The target is a lasso peptide biosynthesis PqqD family chaperone from Actinomycetes, or possibly one domain of it.

Target sequence: MIVRLRSTVTIADTEDGVVLLDRRTGRYFQLNVTGSQILRTLLDGSTIDAAVTALTASHGIGQDRARADVGKLIDRLSRARLVAVS

Starting minibinder, 92 residues: MKEVDLRLLFRYLYKKIKKIAKEKGLSFKEAFKEKEKNLKEYIKEYLKKKGLKPLSEEEIKEYIKALKKFFLSGYVGIIEFKPKELKVRALQ

The two are predicted to dock like this:
Amino acid sequence: MIVRLRSTVTIADTEDGVVLLDRRTGRYFQLNVTGSQILRTLLDGSTIDAAVTALTASHGIGQDRARADVGKLIDRLSRARLVAVS
Amino acid sequence: MKEVDLRLLFRYLYKKIKKIAKEKGLSFKEAFKEKEKNLKEYIKEYLKKKGLKPLSEEEIKEYIKALKKFFLSGYVGIIEFKPKELKVRALQ
Repeated sequence: MIVRLRSTVTIADTEDGVVLLDRRTGRYFQLNVTGSQILRTLLDGSTIDAAVTALTASHGIGQDRARADVGKLIDRLSRARLVAVS
Repeated sequence: MKEVDLRLLFRYLYKKIKKIAKEKGLSFKEAFKEKEKNLKEYIKEYLKKKGLKPLSEEEIKEYIKALKKFFLSGYVGIIEFKPKELKVRALQ
């Protein structure tokens, strides 16, 4: 699985986390720190499994919870048409 | 009066709660929960201080609901700020 930003989406870091701007619609999205870390991991080409492993290691949560959170993030971003999943 | 940029309001509230958390030795989430009842007051004070158009009670309620979902609902949070207004022009 490969996750990429759609071409109309601008990404930027803020002190509050990553922001995504869809330049076509003007929709603006703020991610929290954890969501930002996951998104950056996926955009760097890491697998979902690698992102889940990194989240469990850094936050001390169970693998099932981390997998649900990663999957939920990808679903939310895809439904908002911010990312393409292949 | 100018309308508020909800993104700037978000950053103001975030920084305010972050400062409180640091001062009290609390996590951000703990500080947010402690100040949840004060969010309406903070929003109204910000709008007045900046000379911005007041938000309705319903708008404030929905904004706080979104902040609660973003900061409290789990480990991963995402919040959307929509464009201010869409206008439809009638064709002649």

The site centres on a target strand running from Gly26 to Leu31, flanked by helices and by loops that carry Glu15, Asp16 and Asn32. The binder lays its own strand alongside this one, with further contacts from its first and third helices and its loops. All structures and outcomes here are computed predictions, untested by experiment.

Each trial alters the parent sequence, meaning the best design so far. Substitutions are always in the binder, and target residues are labelled as such.

## Trial 1: Phe81

Phe81, in the binder's strand, rests against target Tyr28, and their backbones share a hydrogen bond. What does Phe81→Pro do?

Result: The variant ranks far lower and has no reliable bound pose. Proline lacks a backbone NH and fits strands poorly, so it probably disrupts the pairing while also removing the aromatic contact.

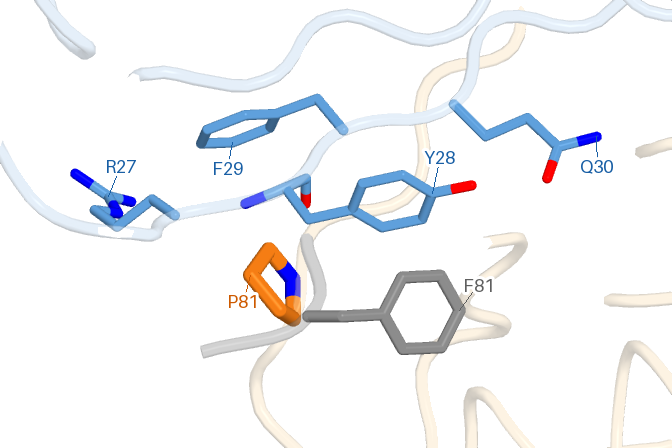
Phe81→Pro near target Arg27 to Gln30, with the old side chain gray, the new one orange and target residues blue. These views use one predicted model apiece and draw its polar contacts as dashes; the discussion ignores those that don't recur across predictions.

## Trial 2: Glu80 and Pro83

Strand residue Glu80 forms a salt bridge with target Arg27 and touches target Phe29. In the following loop, Pro83 lies against target Gly26 and Arg27. How do Glu80→Ala and Pro83→Ser fare together?

Result: Predicted affinity is much lower, and the binder cannot be placed with confidence. The lost charge pair, a looser loop or both may be responsible.

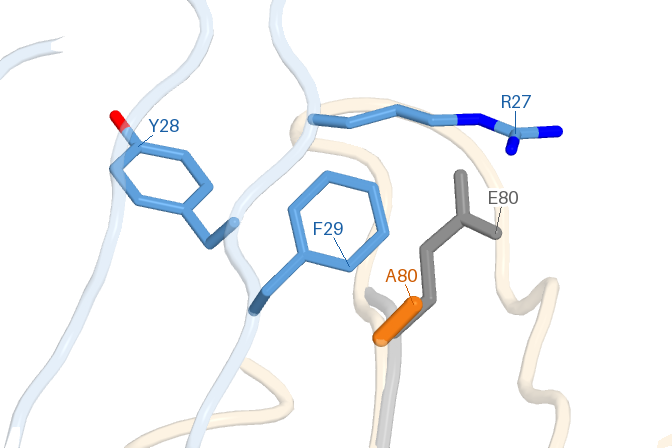
Glu80→Ala beside target Arg27, Tyr28 and Phe29.

## Trial 3: Phe70

Phe70, in the third helix, covers target Gln30, Leu31 and Asn32. What follows from Phe70→Lys?

Result: The predicted effect is strongly negative, leaving the pose uncertain. A flexible, charged chain is probably a poor replacement for a flat ring over this stretch.

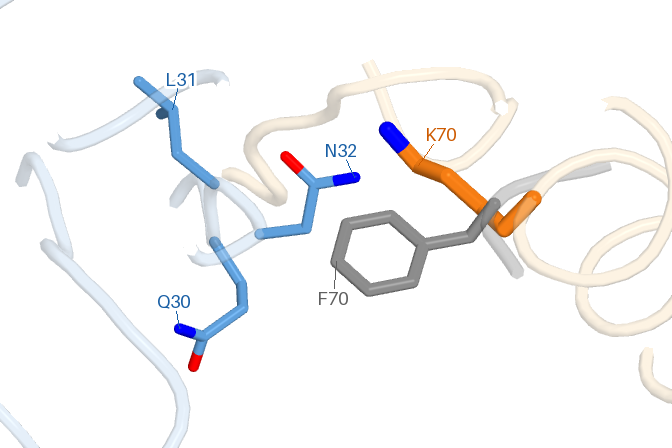
Phe70→Lys laid onto the parent's pose, with target Gln30, Leu31 and Asn32.

## Trial 4: Tyr14 and Ile79

Tyr14, in the first helix, touches target Asp16. Strand residue Ile79 contacts target Gln30 and pairs with its backbone. What happens with Tyr14→Asn and Ile79→Asn?

Result: This design ranks far lower, with no dependable complex. Asparagine favors strands less than isoleucine and offers less surface than tyrosine, so either change could matter.

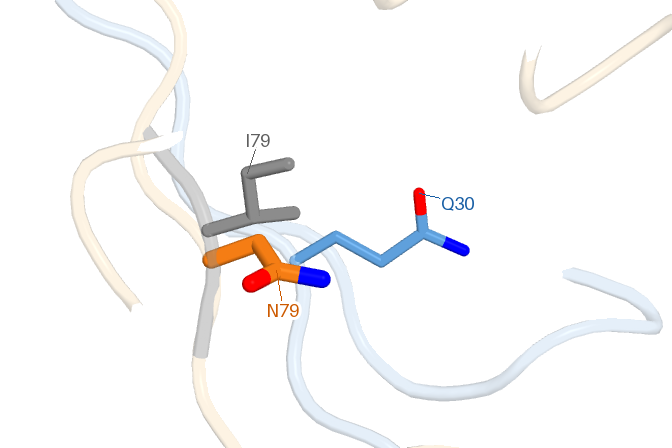
Ile79→Asn next to target Gln30.

## Trial 5: Tyr14 and Gly77

Gly77, just before the strand, hydrogen-bonds through its backbone to target Asn32, while Tyr14 meets target Asp16. What is the effect of Tyr14→Leu with Gly77→Lys?

Result: The pair is expected to reduce affinity sharply, and no clear pose emerges. The loop may need glycine's small size, though the two substitutions cannot be separated.

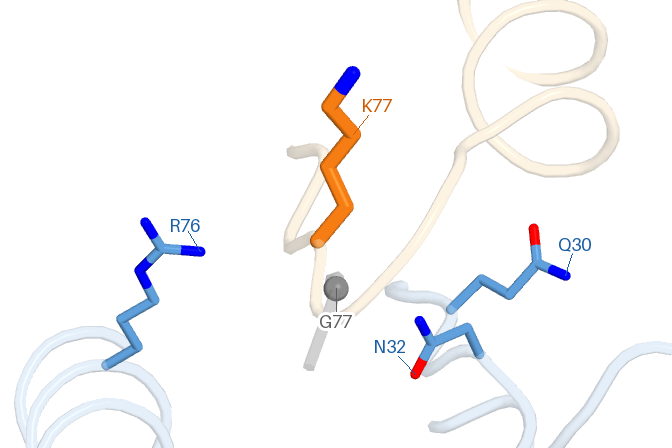
Gly77→Lys among target Gln30, Asn32 and Arg76.

## Trial 6: Phe70

The ring of Phe70 lies over target Gln30, Leu31 and Asn32. What does adding a hydroxyl, Phe70→Tyr, change?

Result: Predicted affinity is higher, and this becomes the parent sequence. Tyr70 keeps those contacts and adds a hydrogen bond to the backbone of target Asn32. The position appears to suit an aromatic ring, especially one with a polar tip.

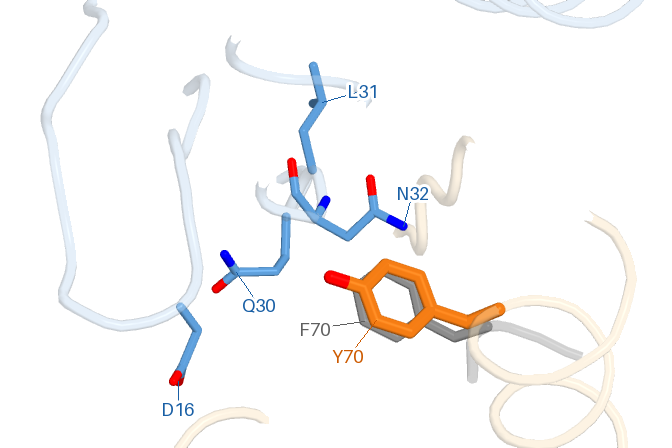
Phe70→Tyr with target Asp16, Gln30, Leu31 and Asn32.

## Trial 7: Glu80

Glu80 pairs its charge with target Arg27 and leans on target Phe29. How does the uncharged Glu80→Met compare?

Result: It ranks lower. Methionine touches both target residues but cannot form the salt bridge, suggesting that packing alone does not replace the charge.

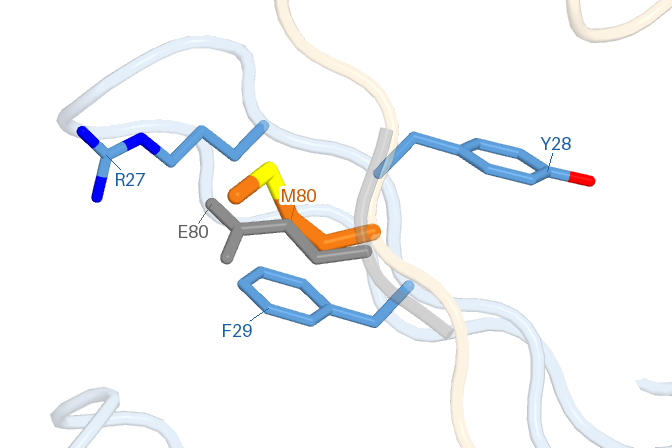
Glu80→Met beside target Arg27, Tyr28 and Phe29.

## Trial 8: Arg7

Arg7, in the first helix, lies against target Tyr28. What does Arg7→Ile bring?

Result: The predicted effect is negative. Ile7 still meets target Tyr28, and binder Arg11 gains a contact with target Thr14, so the contacts do not explain the decline.

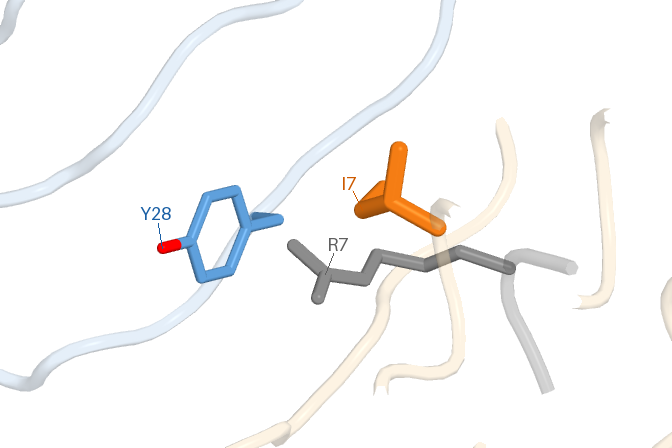
Arg7→Ile next to target Tyr28.

## Trial 9: Ile78 and Ile79

In the strand, Ile78 nestles against target Phe29, Leu31 and Arg76, and Ile79 pairs with target Gln30. How do Ile78→Phe and Ile79→Gln fare?

Result: Predicted affinity is far lower, with no trustworthy pose. Phenylalanine may crowd the hydrophobic patch, and losing both β-branched side chains may destabilize the strand.

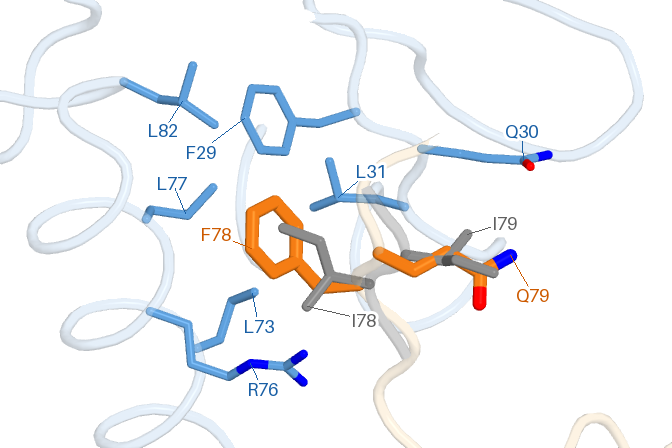
Ile78→Phe and Ile79→Gln with target residues including Phe29, Gln30, Leu31 and Leu73.

## Trial 10: Ser73 and Lys82

Loop residue Ser73 only grazes target Arg65, and strand residue Lys82 has no lasting target contact. What comes of Ser73→Thr with Lys82→Asp?

Result: The design ranks higher, and both substitutions are carried forward. Asp82 forms a salt bridge with target Arg27, while Thr73 has no steady partner. Binder Ile78 gains contact with target Leu73, although binder Pro83 leaves target Arg27 and binder Arg89 brings a like charge near it. The new salt bridge is a plausible cause, but it is not tested alone.

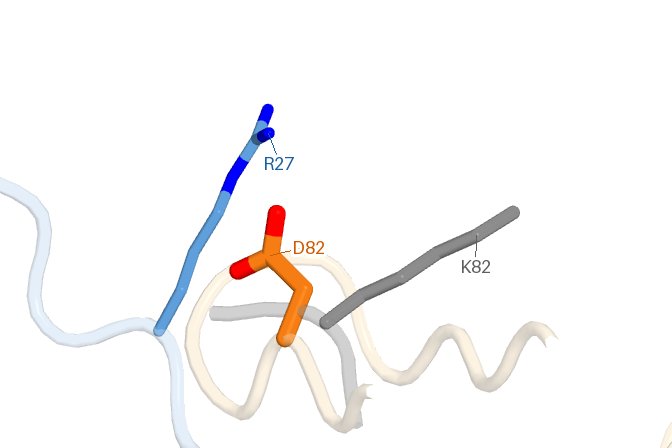
Lys82→Asp beside target Arg27.

## Trial 11: Arg7

Arg7 still rests on target Tyr28. What is the effect of Arg7→Val?

Result: It is expected to enhance affinity and joins the parent sequence. Val7 keeps the contact, and binder Asp82 now also packs against target Arg27. Isoleucine touched the same tyrosine yet ranked lower, so hydrophobicity alone is no explanation. Valine's smaller size or the changed parent may matter.

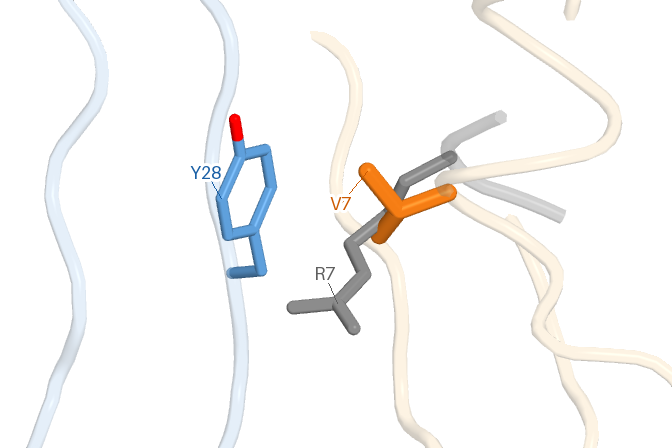
Arg7→Val next to target Tyr28.

## Trial 12: Ile78

Ile78 now sits among target Phe29, Leu31, Leu73 and Leu77. What does Ile78→Ala do?

Result: Predicted affinity is lower. Ala78 merely brushes target Gln30, Leu31 and Leu73. Binder Val76 picks up target Ile38, while binder Tyr75 loses target Arg65. A methyl group probably leaves the hydrophobic patch underfilled.

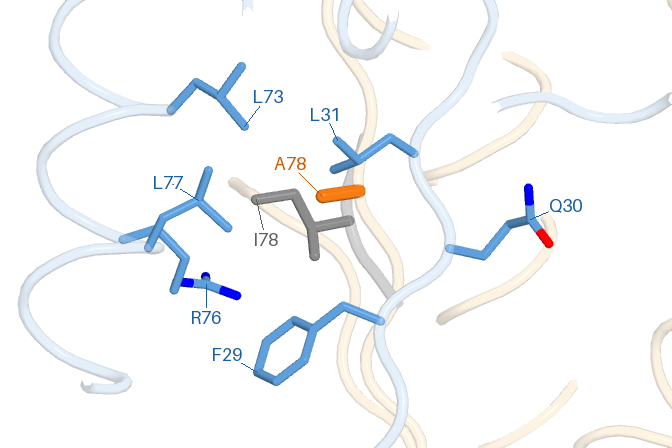
Ile78→Ala with target residues including Phe29, Leu31, Leu73 and Leu77.

## Trial 13: Lys15

Lys15, in the first helix, makes no consistent contact with the target. How does Lys15→Arg compare?

Result: The ranking is about the same, and the parent sequence keeps lysine. Arg15 reaches target Glu15 to form a salt bridge, but the cost of fixing a flexible side chain may offset it.

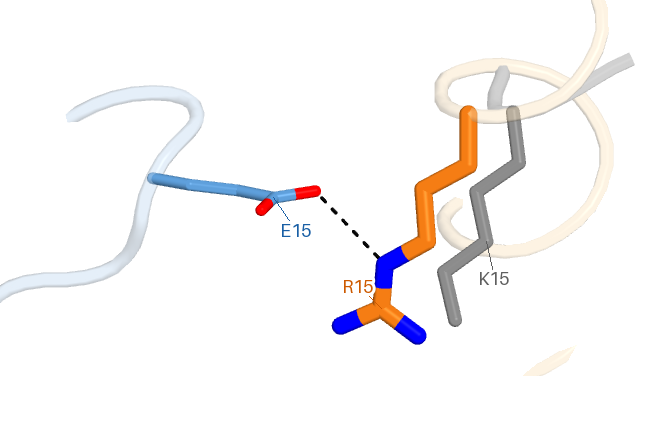
Lys15→Arg beside target Glu15.

## Trial 14: Glu80 and Lys84

Glu80 bridges to target Arg27 and contacts target Phe29, while loop residue Lys84 skims target Thr25. What happens with Glu80→Leu and Lys84→Ser?

Result: The predicted effect is strongly negative. Leu80 touches target Arg27 and Phe29 without a salt bridge, and Ser84 has no stable contact. As with methionine, the missing charge is a likely factor, though the loop change may add to it.

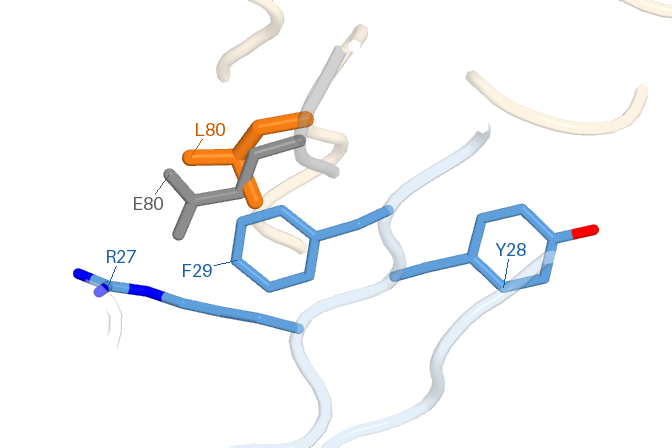
Glu80→Leu beside target Arg27, Tyr28 and Phe29.

## Trial 15: Gly77 and Ile79

Gly77 and Ile79 make backbone hydrogen bonds with target Asn32 and Gln30, respectively. What follows from Gly77→Tyr with Ile79→Thr?

Result: The variant ranks far lower, and its placement is unresolved. Threonine generally suits strands, which casts suspicion on the bulky replacement for glycine, but neither change is isolated.

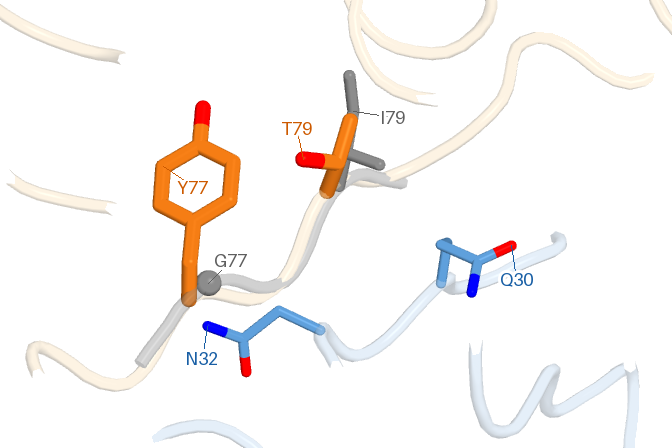
Gly77→Tyr and Ile79→Thr with target Gln30 and Asn32.

## Trial 16: Tyr75 and Ile78

Loop residue Tyr75 touches target Ile61 and Arg65 and has a backbone hydrogen bond to target Asn32. Ile78 fills the patch around target Phe29, Leu31, Leu73 and Leu77. How do Tyr75→His and Ile78→Ala fare?

Result: Predicted affinity is much lower. His75 has backbone hydrogen bonds to target Asn32 and Thr34 and meets target His59 and Ile61, but Ala78 hardly reaches the patch. Binder Glu80 gains a salt bridge to target Arg76, and contacts at the binder's tail shift. Ile78→Ala was unfavorable alone, so it probably explains part of this larger drop.

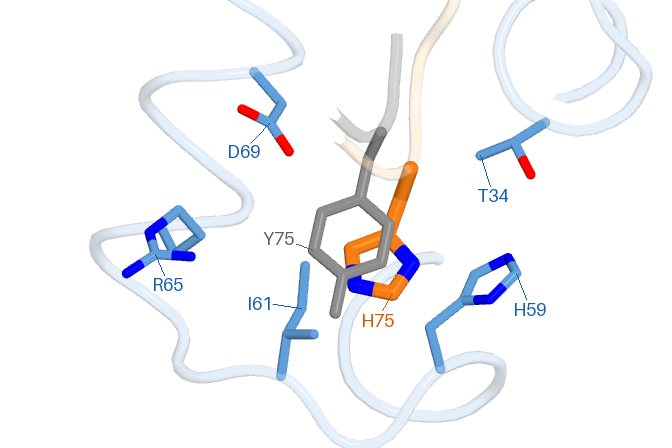
Tyr75→His with target Thr34, His59, Ile61, Arg65 and Asp69.

## Trial 17: Ile79 and Glu80

Ile79 pairs with target Gln30, and Glu80 engages target Arg27 and Phe29. What do Ile79→Thr and Glu80→Met do together?

Result: They are expected to reduce affinity greatly, and no convincing pose remains. Glu80→Met alone cost less in an earlier parent, hinting that isoleucine's packing at position 79 also matters.

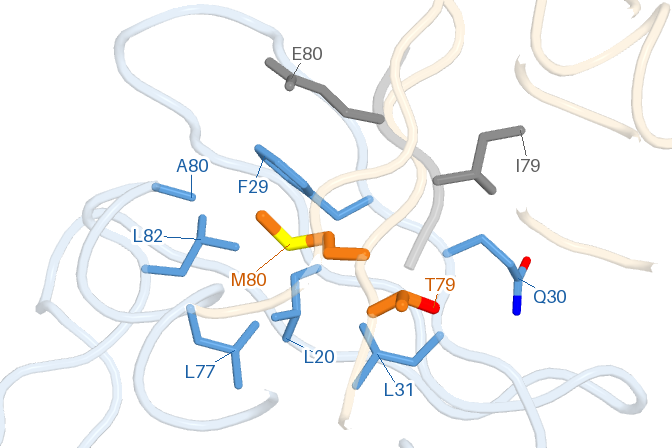
Ile79→Thr and Glu80→Met laid onto the parent's pose, with target residues including Phe29, Gln30 and Leu31.

## Trial 18: Tyr75 and Val76

In the loop before the strand, Tyr75 lies against target Ile61 and Arg65, and Val76 against target Leu73. What comes of Tyr75→Ala with Val76→Ser?

Result: The design ranks higher, and both substitutions are kept. Ala75 retains the backbone hydrogen bond to target Asn32 and adds one to target Thr34. Ser76 touches target Thr34 and bonds to target Asp69 and Arg76 through both backbone and side chain. This polar network plausibly outweighs the lost packing, though the credit belongs to the pair.

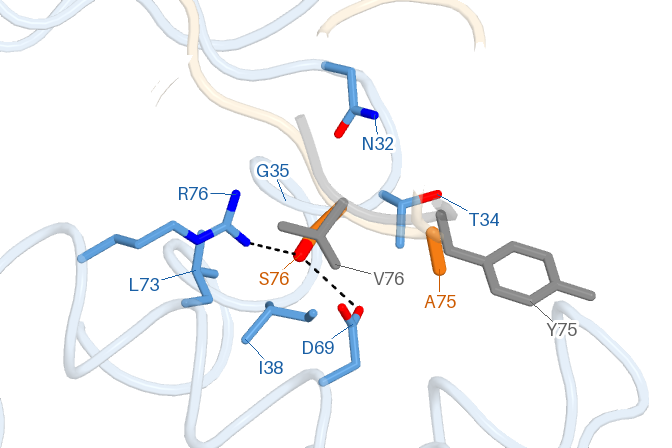
Tyr75→Ala and Val76→Ser with target residues including Asn32, Thr34, Asp69 and Arg76.

## The final design

The best design comes from trial 18 and ranks far higher than the start, with a confidently predicted interface. It carries Arg7→Val, Phe70→Tyr, Ser73→Thr, Tyr75→Ala, Val76→Ser and Lys82→Asp.

Final sequence: MKEVDLVLLFRYLYKKIKKIAKEKGLSFKEAFKEKEKNLKEYIKEYLKKKGLKPLSEEEIKEYIKALKKYFLTGASGIIEFDPKELKVRALQ

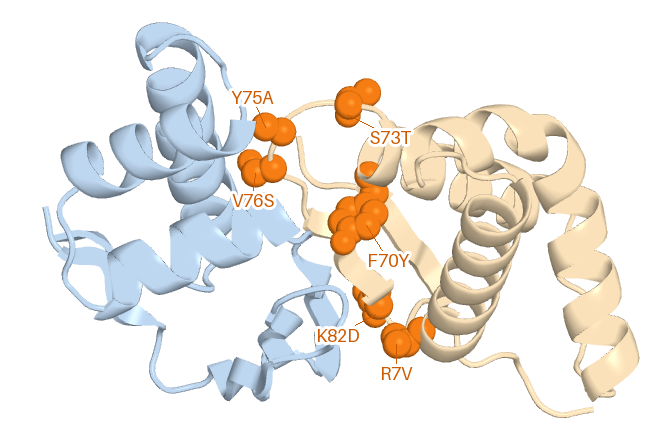
The final complex, with the target pale blue, the binder pale orange and side chains that differ from the start as orange spheres.

## What this target wants

The predictions favor a binder whose backbone pairs with target Asn32, Gln30 and Tyr28, here through Gly77, Ile79 and Phe81. Along that segment, they favor isoleucine at binder position 78 to fill the hydrophobic patch, and acidic residues at 80 and 82 facing target Arg27, with firmer evidence for 80.

Around the strand, they favor tyrosine at binder position 70 and small residues at 75 and 76, where serine can bond to target Asp69 and Arg76. Valine is preferred at binder position 7, for reasons the contacts leave open.

They argue against proline at binder position 81, lysine at 70, alanine at 78 and uncharged residues at 80. Every variant replacing Gly77 or Ile79 also ranks far lower, although always alongside another substitution, so keeping both is the cautious choice.